# A helical minibinder against a Rhodobaca ParB/Sulfiredoxin domain-containing protein

Target sequence: MSGGSGLGYIQKHILYRLRLTWYRVTRPGSVTKGNPYRQIWVDPDTINSTLRPNSLKQEDYLAPLRNGRFCKYRAIGMVEDGDWDTHVRPYAPRKGLLFKALEDRYHNRKPWQETEFYASVVEKVEKGLRPWNDCRNHDDILNRCERADRLIESIKRDGFKENAHPVVICIGRQGELMKSGNGQHRIMLGLMTGSKIPVLPIVRHKIWEDIRTGKSKDRSMYEGHPDLAP

Starting binder sequence: MSAKNLDLEEAKKKIKKLKKELEANPDLLEKIAKEQRKLVIVFWEHVMENLESASSETQEMYLEILDAFDELQEVIEKYQ

Backbone model:
Amino acid sequence: MSGGSGLGYIQKHILYRLRLTWYRVTRPGSVTKGNPYRQIWVDPDTINSTLRPNSLKQEDYLAPLRNGRFCKYRAIGMVEDGDWDTHVRPYAPRKGLLFKALEDRYHNRKPWQETEFYASVVEKVEKGLRPWNDCRNHDDILNRCERADRLIESIKRDGFKENAHPVVICIGRQGELMKSGNGQHRIMLGLMTGSKIPVLPIVRHKIWEDIRTGKSKDRSMYEGHPDLAP
Amino acid sequence: MSAKNLDLEEAKKKIKKLKKELEANPDLLEKIAKEQRKLVIVFWEHVMENLESASSETQEMYLEILDAFDELQEVIEKYQ
């Protein structure tokens, strides 16, 4: 939990709570009601889009917090209006080579080296690219394989669990679940096992927040939505 | 009051008093929300100046004050 700042974990927690209180008080309606760190359990088949980079604007009232790893989480709990939730790409992980490789590993223990995905990663590394979350060389590829295997074994033994580094989503004006960070392996493993997965919503559209909190009459139209569960 | 002269126990008590006043008389909503805004600005400035050197006892008081702010804000939002 160490960072580059001179602040400990509790001090950083105080700053992030202060940020939320500041926004609640000074920008009414800009912070989600309830626990902003609460994870929800979703059907991964309902995550059908990913946010384009720079789709969200954010004032940087807490610029000093950027000096630690908590700076990347300053969006947690925010409610944003506007059209940011329309700047998306389709997300169809079942069609990709990684999904097929994970499926073959999960069900049949197919050697990574025999998968089409592995071959594609090796080819890109040899061209000087940095695929699969920044693999630079063959040792990095092997380390990623080992990490994926550990995740597969953890899910086989224990199922999905809430964790400190969750799959991160944003929620659009009609309850759309939009991928907005890393987490593709857990999404793919959820898809192939038919399992709900825990995710952390970090930014909600203002229209959706009004539905979620009952300010809008439309809430009954979304009965069963995972963000509406107690 | 100013950030450098902030009495943390007094600030905590004032926030709790504002909550009780609002619960007793929701017509005070605008007045109490304005007072909370003034307090959060002073508290923000205090924390930014002092957090790095704060004792563990002072850090716990900061958390108690944040709890008090959040509880008051919850009541404010109930009556909006």

The site on this ParB/Sulfiredoxin domain-containing protein from Rhodobaca is a helical face carrying hydrophobic Ile14, Leu15, Leu18, Trp22 and Val25, along with polar Gln11, Arg17, Thr21 and Arg24. A loop containing Lys33, Gly34 and Asn35 lies nearby. The 80-residue binder meets the site with its helices 2 and 3.

All structures and binding effects here are model predictions, not experimental findings. Each design is compared with the parent sequence, meaning the best so far. Changes always refer to the binder.

## Around the target's Arg24 and Trp22

Design 1 makes L63E and Q73R in helix 3, where Leu63 rests on the target's Ile14 and Gln73 on its Arg24. Are these changes likely to hurt the interaction?

Prediction: No, it probably stays about the same, and the parent sequence is kept. Glu63 still touches Ile14. Arg73 hydrogen-bonds to the target's Gly34 backbone but brings positive charge close to Arg24, so gain and cost may cancel.

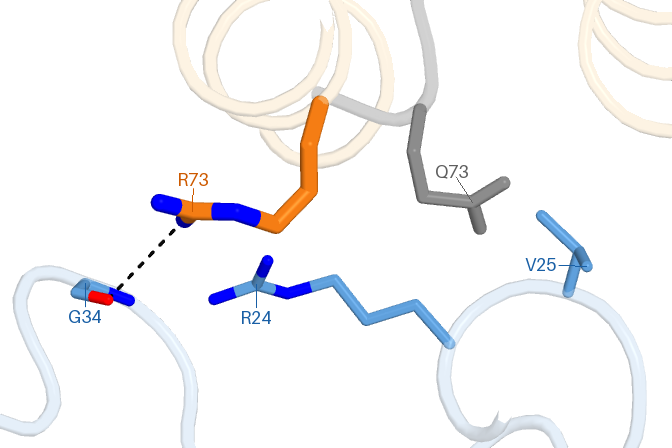
Q73R near the target's Arg24, Val25 and Gly34, with the old side chain gray, the new one orange and target residues blue. These views use one predicted model apiece and draw its polar contacts as dashes; the text goes by what most predictions agree on, which may be fewer bonds.

Design 2 makes R37E and E77D. Arg37 lies against the target's Thr26, while Glu77 only grazes its Arg24 and Lys33. How should this design rank against the parent sequence?

Prediction: Level with it, so neither change is kept. Glu37 touches the target's Val25, and Asp77 forms a salt bridge with Lys33. Exposed charge pairs compete with water, which may explain the lack of gain.

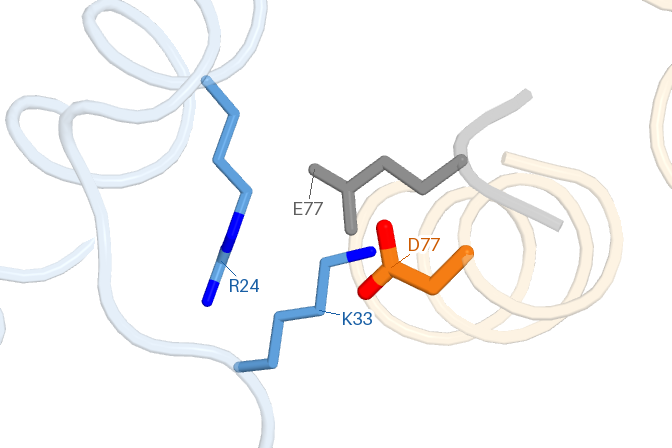
E77D beside the target's Arg24 and Lys33.

Design 3 makes I41A and W44V in helix 2. Both original residues touch the target's Trp22, and Trp44 also reaches its Leu18 and Leu62. Would this count as affinity maturation?

Prediction: No, computed affinity stays flat, and the parent sequence stands. Ala41 still meets Trp22, and Val44 loses Leu62 but keeps Leu18 and Trp22. This patch apparently does not need such bulky partners.

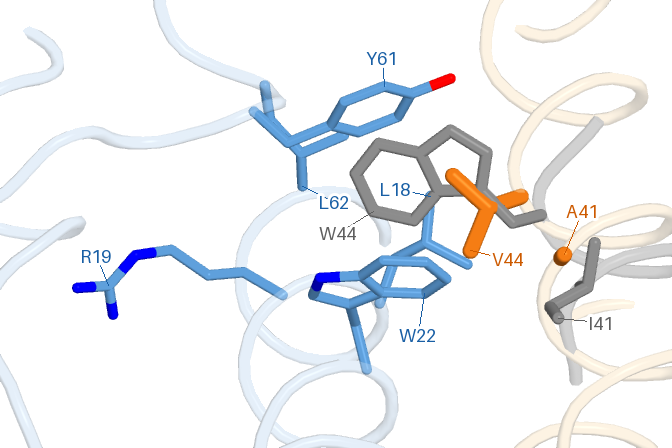
W44V and I41A near the target's Leu18, Trp22 and Leu62.

Design 4 combines Q73A, at the contact with the target's Arg24, with E77D, where the glutamate skims Arg24 and Lys33. Does this loosen the binder's predicted hold?

Prediction: No, the modelled hold becomes firmer, and this becomes the parent sequence. Ala73 stays against Arg24, while Asp77 rests on Lys33 and hydrogen-bonds to the target's Gly34 backbone. The binder's Leu66 gains a backbone hydrogen bond to the target's Arg17, though the binder's Asp70 loses its bond to Thr21. Shorter side chains may let helix 3 settle closer. E77D brought no gain alongside R37E, and neither change is tested alone.

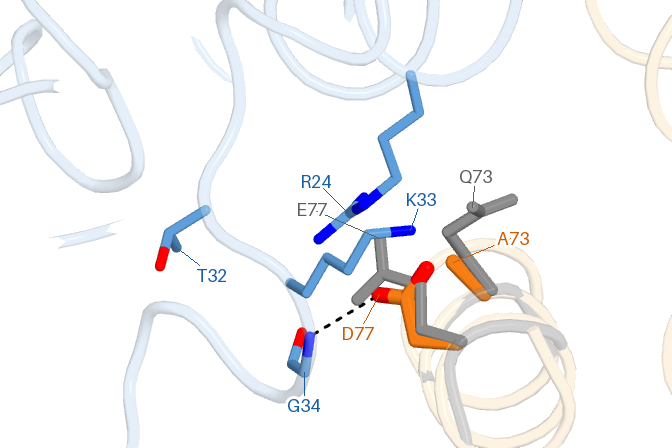
E77D and Q73A near the target's Arg24, Lys33 and Gly34, with the old binder laid onto the new pose.

## The target's hydrophobic face and neighboring loop

Design 5 makes Q36R, I41A, W44Y and E74M. On the target, Gln36 touches Val25, Ile41 touches Trp22, Trp44 covers Leu18 and Trp22, and Glu74 meets Gly34. Is the interaction likely to suffer?

Prediction: No, it should improve, and all four changes enter the parent sequence. Arg36 and Tyr44 keep the same partners, while Ala41 nearly loses Trp22. Met74 extends across the target's Gly34 and Asn35. A flexible, uncharged side chain may suit that loop, though its contribution is not isolated.

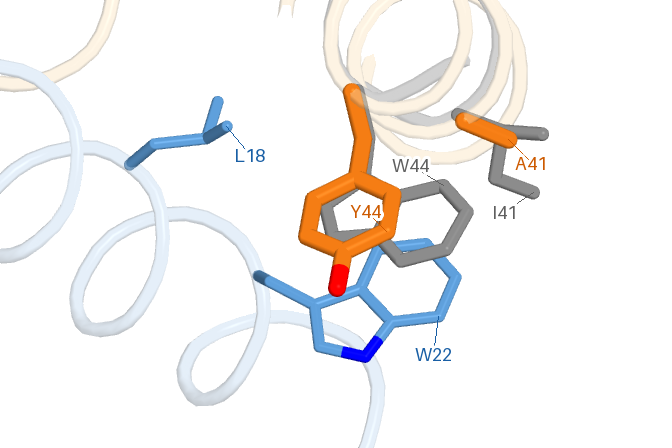
W44Y and I41A beside the target's Leu18 and Trp22.

Design 6 makes Y44W, L66F, A73F and M74E. Tyr44 covers the target's Leu18 and Trp22, Leu66 its Ile14, Arg17 and Leu18, Ala73 its Arg24, and Met74 its Gly34 and Asn35. Where should this design rank?

Prediction: Below the parent sequence, which is retained. Trp44 and Phe66 keep the same partners, and Phe73 adds the target's Thr21 and Val25, but Glu74 hardly reaches the loop. The binder's Glu52 and Gln59 also stop packing against the target's Leu7 and Gln11, respectively. The added bulk may shift the binder, or losing the methionine may matter.

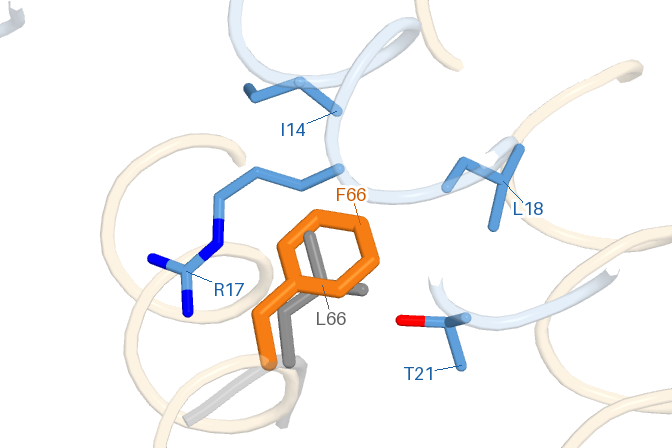
L66F among the target's Ile14, Arg17, Leu18 and Thr21.

Design 7 makes R37K and Y44V. Arg37 now rests on the target's Val25, and Tyr44 on its Leu18 and Trp22. Are these changes expected to mature affinity?

Prediction: No, computed affinity is essentially unchanged, and neither is adopted. Lys37 and Val44 keep the same partners, again suggesting that position 44 needs no aromatic ring.

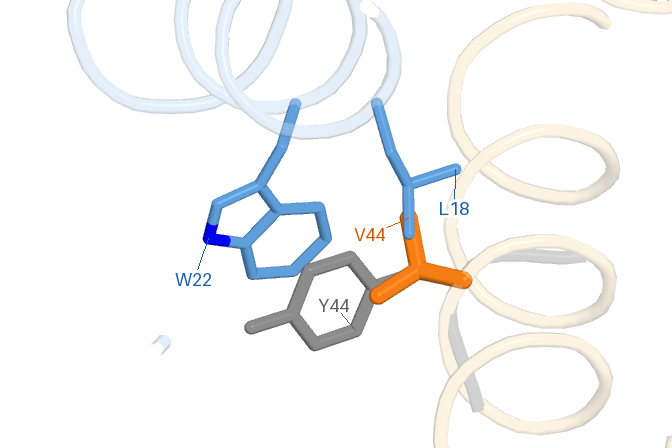
Y44V against the target's Leu18 and Trp22.

Design 8 makes R36F, A41W, E52D and D67S. Arg36 touches the target's Val25, and Ala41 brushes its Trp22. Glu52 meets the target's Leu7 and makes a backbone hydrogen bond with Gln11, while Asp67 forms a salt bridge with its Arg17. Is the modelled hold reduced?

Prediction: No, it is about the same, and the parent sequence stays. Phe36 adds the target's Arg24 and Trp41 leans on Trp22, but Asp52 pulls away from Leu7 and Gln11. Ser67 offers Arg17 a hydrogen bond in place of the salt bridge. Extra packing may offset the polar losses.

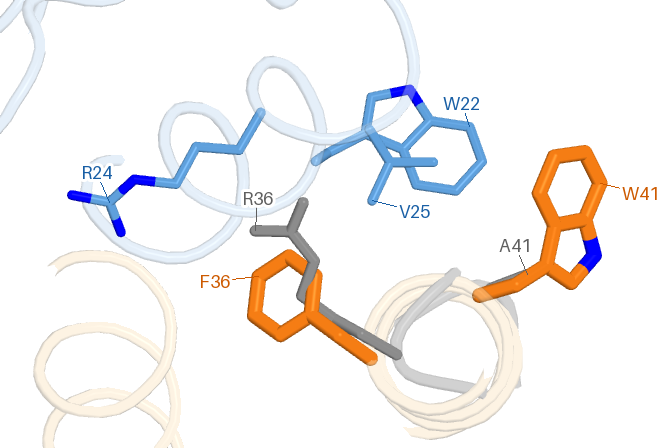
R36F and A41W near the target's Trp22, Arg24 and Val25.

## Thr21, Lys33 and the edges of the target site

Design 9 makes F69H and D77P. Phe69 lies on the target's Thr21, while Asp77 touches its Lys33 and hydrogen-bonds to the Gly34 backbone. Is this pair likely to hurt the interaction?

Prediction: Yes, it likely does, and the pair is dropped. His69 keeps Thr21 and Pro77 keeps Lys33, but the bond to Gly34 disappears. Proline cannot supply that side-chain bond and may distort the end of helix 3, although the histidine could share responsibility.

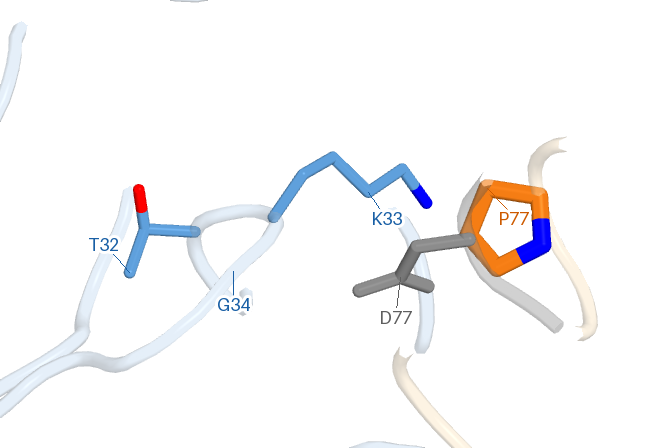
D77P beside the target's Thr32, Lys33 and Gly34.

Design 10 makes R37K, at the contact with the target's Val25, and Q80E, where the binder's terminal glutamine only just reaches the target's Lys33. How should it rank?

Prediction: Level with the parent sequence, which stays in place. Lys37 keeps Val25, and both Glu80 and the binder's Asp77 form salt bridges with Lys33. As in design 2, pairing with this lysine brings no evident gain, perhaps because of competition from water.

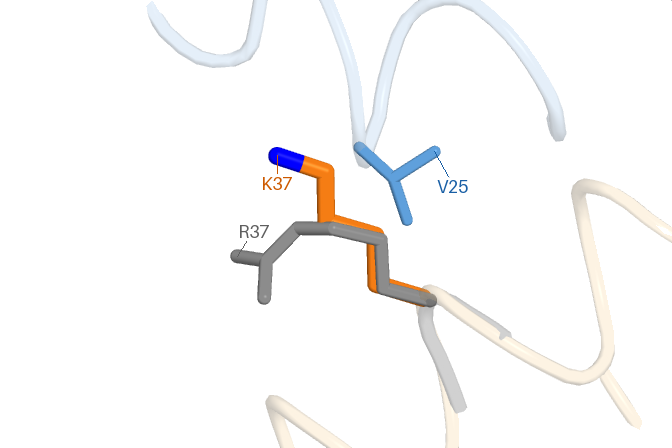
R37K beside the target's Val25.

Design 11 makes L63R and F69Q, replacing the leucine on the target's Ile14 and the phenylalanine on its Thr21. Should this raise the predicted affinity?

Prediction: No, it stays flat, and the parent sequence is kept. Arg63 and Gln69 retain those contacts, probably through the nonpolar stems of their side chains. Tolerance of glutamine at 69 makes proline the likelier problem in design 9.

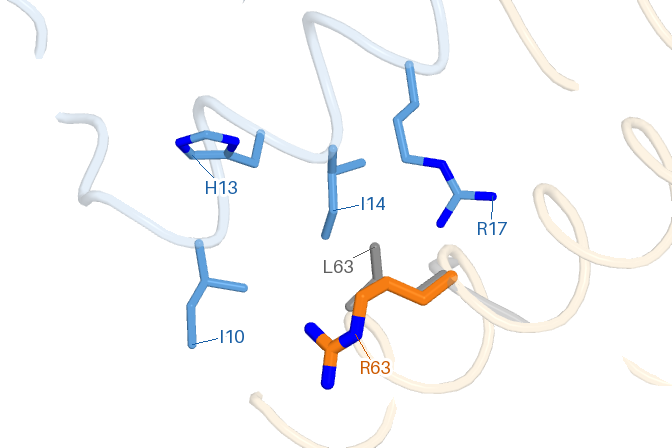
L63R near the target's Ile10, His13, Ile14 and Arg17.

## The target helix from Gln11 to Arg24

Design 12 makes R36M, L51M, L63W and M74N. On the target, Arg36 touches Val25, Leu63 touches Ile14, and Met74 covers Gly34 and Asn35. Leu51 nestles against the target's Gln11, Ile14 and Leu15, with a backbone hydrogen bond to Gln11. Does the predicted hold weaken?

Prediction: Yes, greatly, and the changes are discarded. Met36 keeps Val25 and Trp63 spreads onto the target's His13 and Arg17, but Met51 loses Leu15. Asn74 leaves the loop to hydrogen-bond with the target's Arg24. The binder's Glu52 and Asp77 lose their bonds to Gln11 and Gly34, respectively, although Asp77 gains salt bridges. Disturbance at both ends of the interface may explain the large drop.

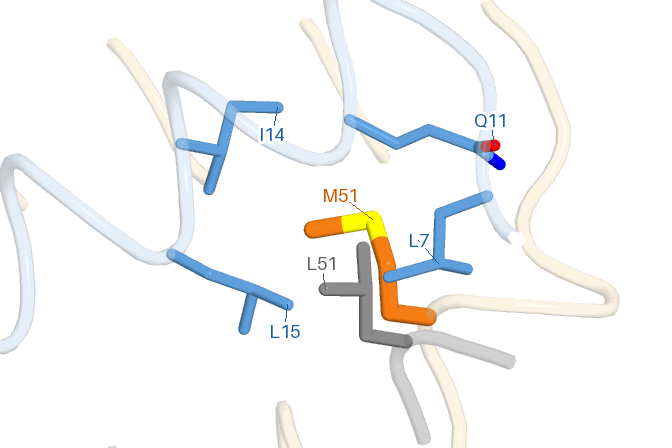
L51M among the target's Leu7, Gln11, Ile14 and Leu15.

Design 13 makes L51Y, Q59S, L66D and M74L. Leu51 packs against the target's Gln11, Ile14 and Leu15, Gln59 against Gln11 and Ile14, Leu66 against Ile14, Arg17 and Leu18, and Met74 against Gly34 and Asn35. Is the interaction likely to be harmed?

Prediction: Yes, it likely is, so the parent sequence remains. Tyr51 and Asp66 lose Ile14, and Ser59 scarcely reaches it. Asp66 also gives up Leu18 while gaining a hydrogen bond to the target's Thr21, and Leu74 keeps only Gly34. Uncovering hydrophobic surface and placing a charge beside it are plausible costs.

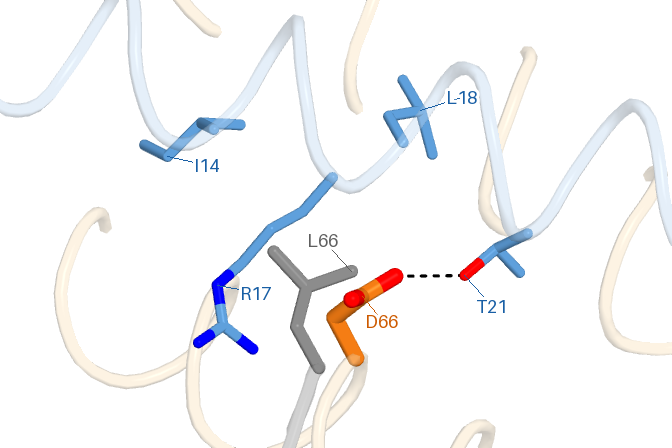
L66D near the target's Ile14, Arg17, Leu18 and Thr21.

Design 14 makes R36F, L66Y, D70S and D77N. Arg36 rests on the target's Val25, and Leu66 on its Ile14, Arg17 and Leu18. Asp70 forms salt bridges with the target's Arg17 and Arg24, and Asp77 engages its Lys33 and Gly34. Where should this design rank?

Prediction: Far below the parent sequence, and it is set aside. The binder cannot be placed reliably, so no new contacts can be assigned. Crowding at 66 and the removal of acids facing a basic surface are possible causes.

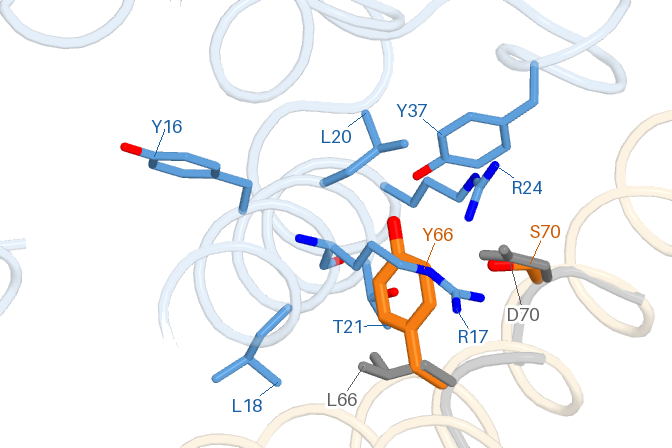
L66Y and D70S near the target's Arg17, Leu18, Thr21 and Arg24, with the variant laid onto the earlier design's pose.

Design 15 makes R36F and D67N, at the contact with the target's Val25 and the salt bridge with its Arg17. Is this expected to mature affinity?

Prediction: No, computed affinity holds steady, and neither change is kept. Phe36 moves onto the target's Arg24, Asn67 hydrogen-bonds to Arg17, and the binder's Asp77 pairs with Arg24. The charge at 67 seems dispensable, and R36F alone is unlikely to explain design 14.

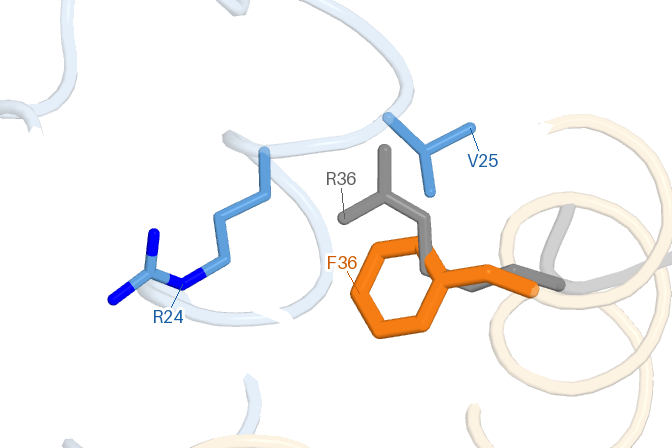
R36F beside the target's Arg24 and Val25.

Design 16 makes Y44H and D70E. Tyr44 covers the target's Leu18 and Trp22, and Asp70 bridges its Arg17 and Arg24. Is the modelled hold diminished?

Prediction: No, it is essentially unaffected, and the parent sequence stays. His44 keeps both partners, while Glu70 pairs with Arg24 but loses Arg17. Retaining the negative charge may be enough.

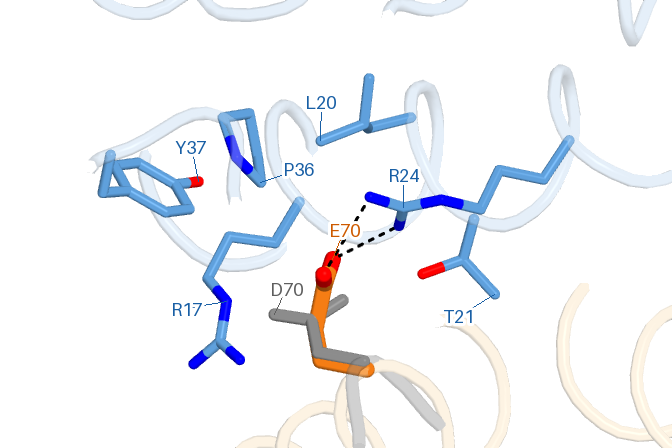
D70E near the target's Arg17, Thr21 and Arg24.

## The whole interface

The best overall is design 5, carrying Q36R, I41A, W44Y, Q73A, E74M and E77D. It is predicted to bind better than the starting design, with a confidently modelled interface.

Final binder sequence: MSAKNLDLEEAKKKIKKLKKELEANPDLLEKIAKERRKLVAVFYEHVMENLESASSETQEMYLEILDAFDELAMVIDKYQ

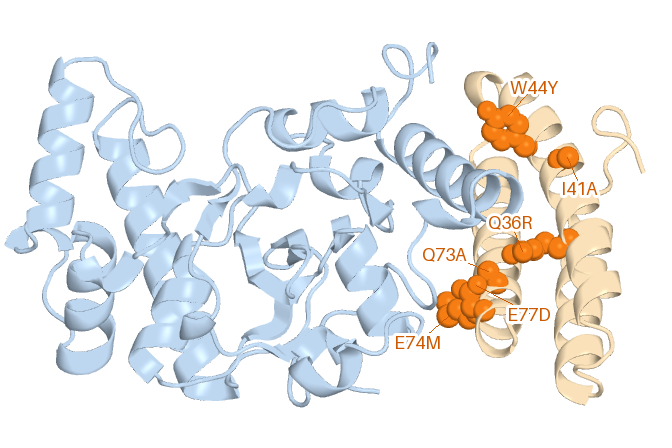
The final complex, with the target pale blue, the binder pale orange and side chains that differ from the start as orange spheres.

The predictions favor hydrophobic cover along the target's Ile14, Leu15 and Leu18, supplied by the binder's Leu51 and Leu66 with the untested Phe43, Val47, Met48 and Tyr62. They also favor an acid at binder position 70 facing the target's arginines, a small Ala73 against Arg24, and Met74 and Asp77 along the Lys33 to Asn35 loop. Binder positions 36, 37, 41, 44 and 67 accept varied side chains, and 63 and 69 tolerate long polar ones.

The predictions argue against replacing either of those leucines, placing proline at 77, or removing the acids at 70 and 77 together, and extra salt bridges to the target's Lys33 show no benefit. Because every design combines changes, these preferences remain inferences about individual positions.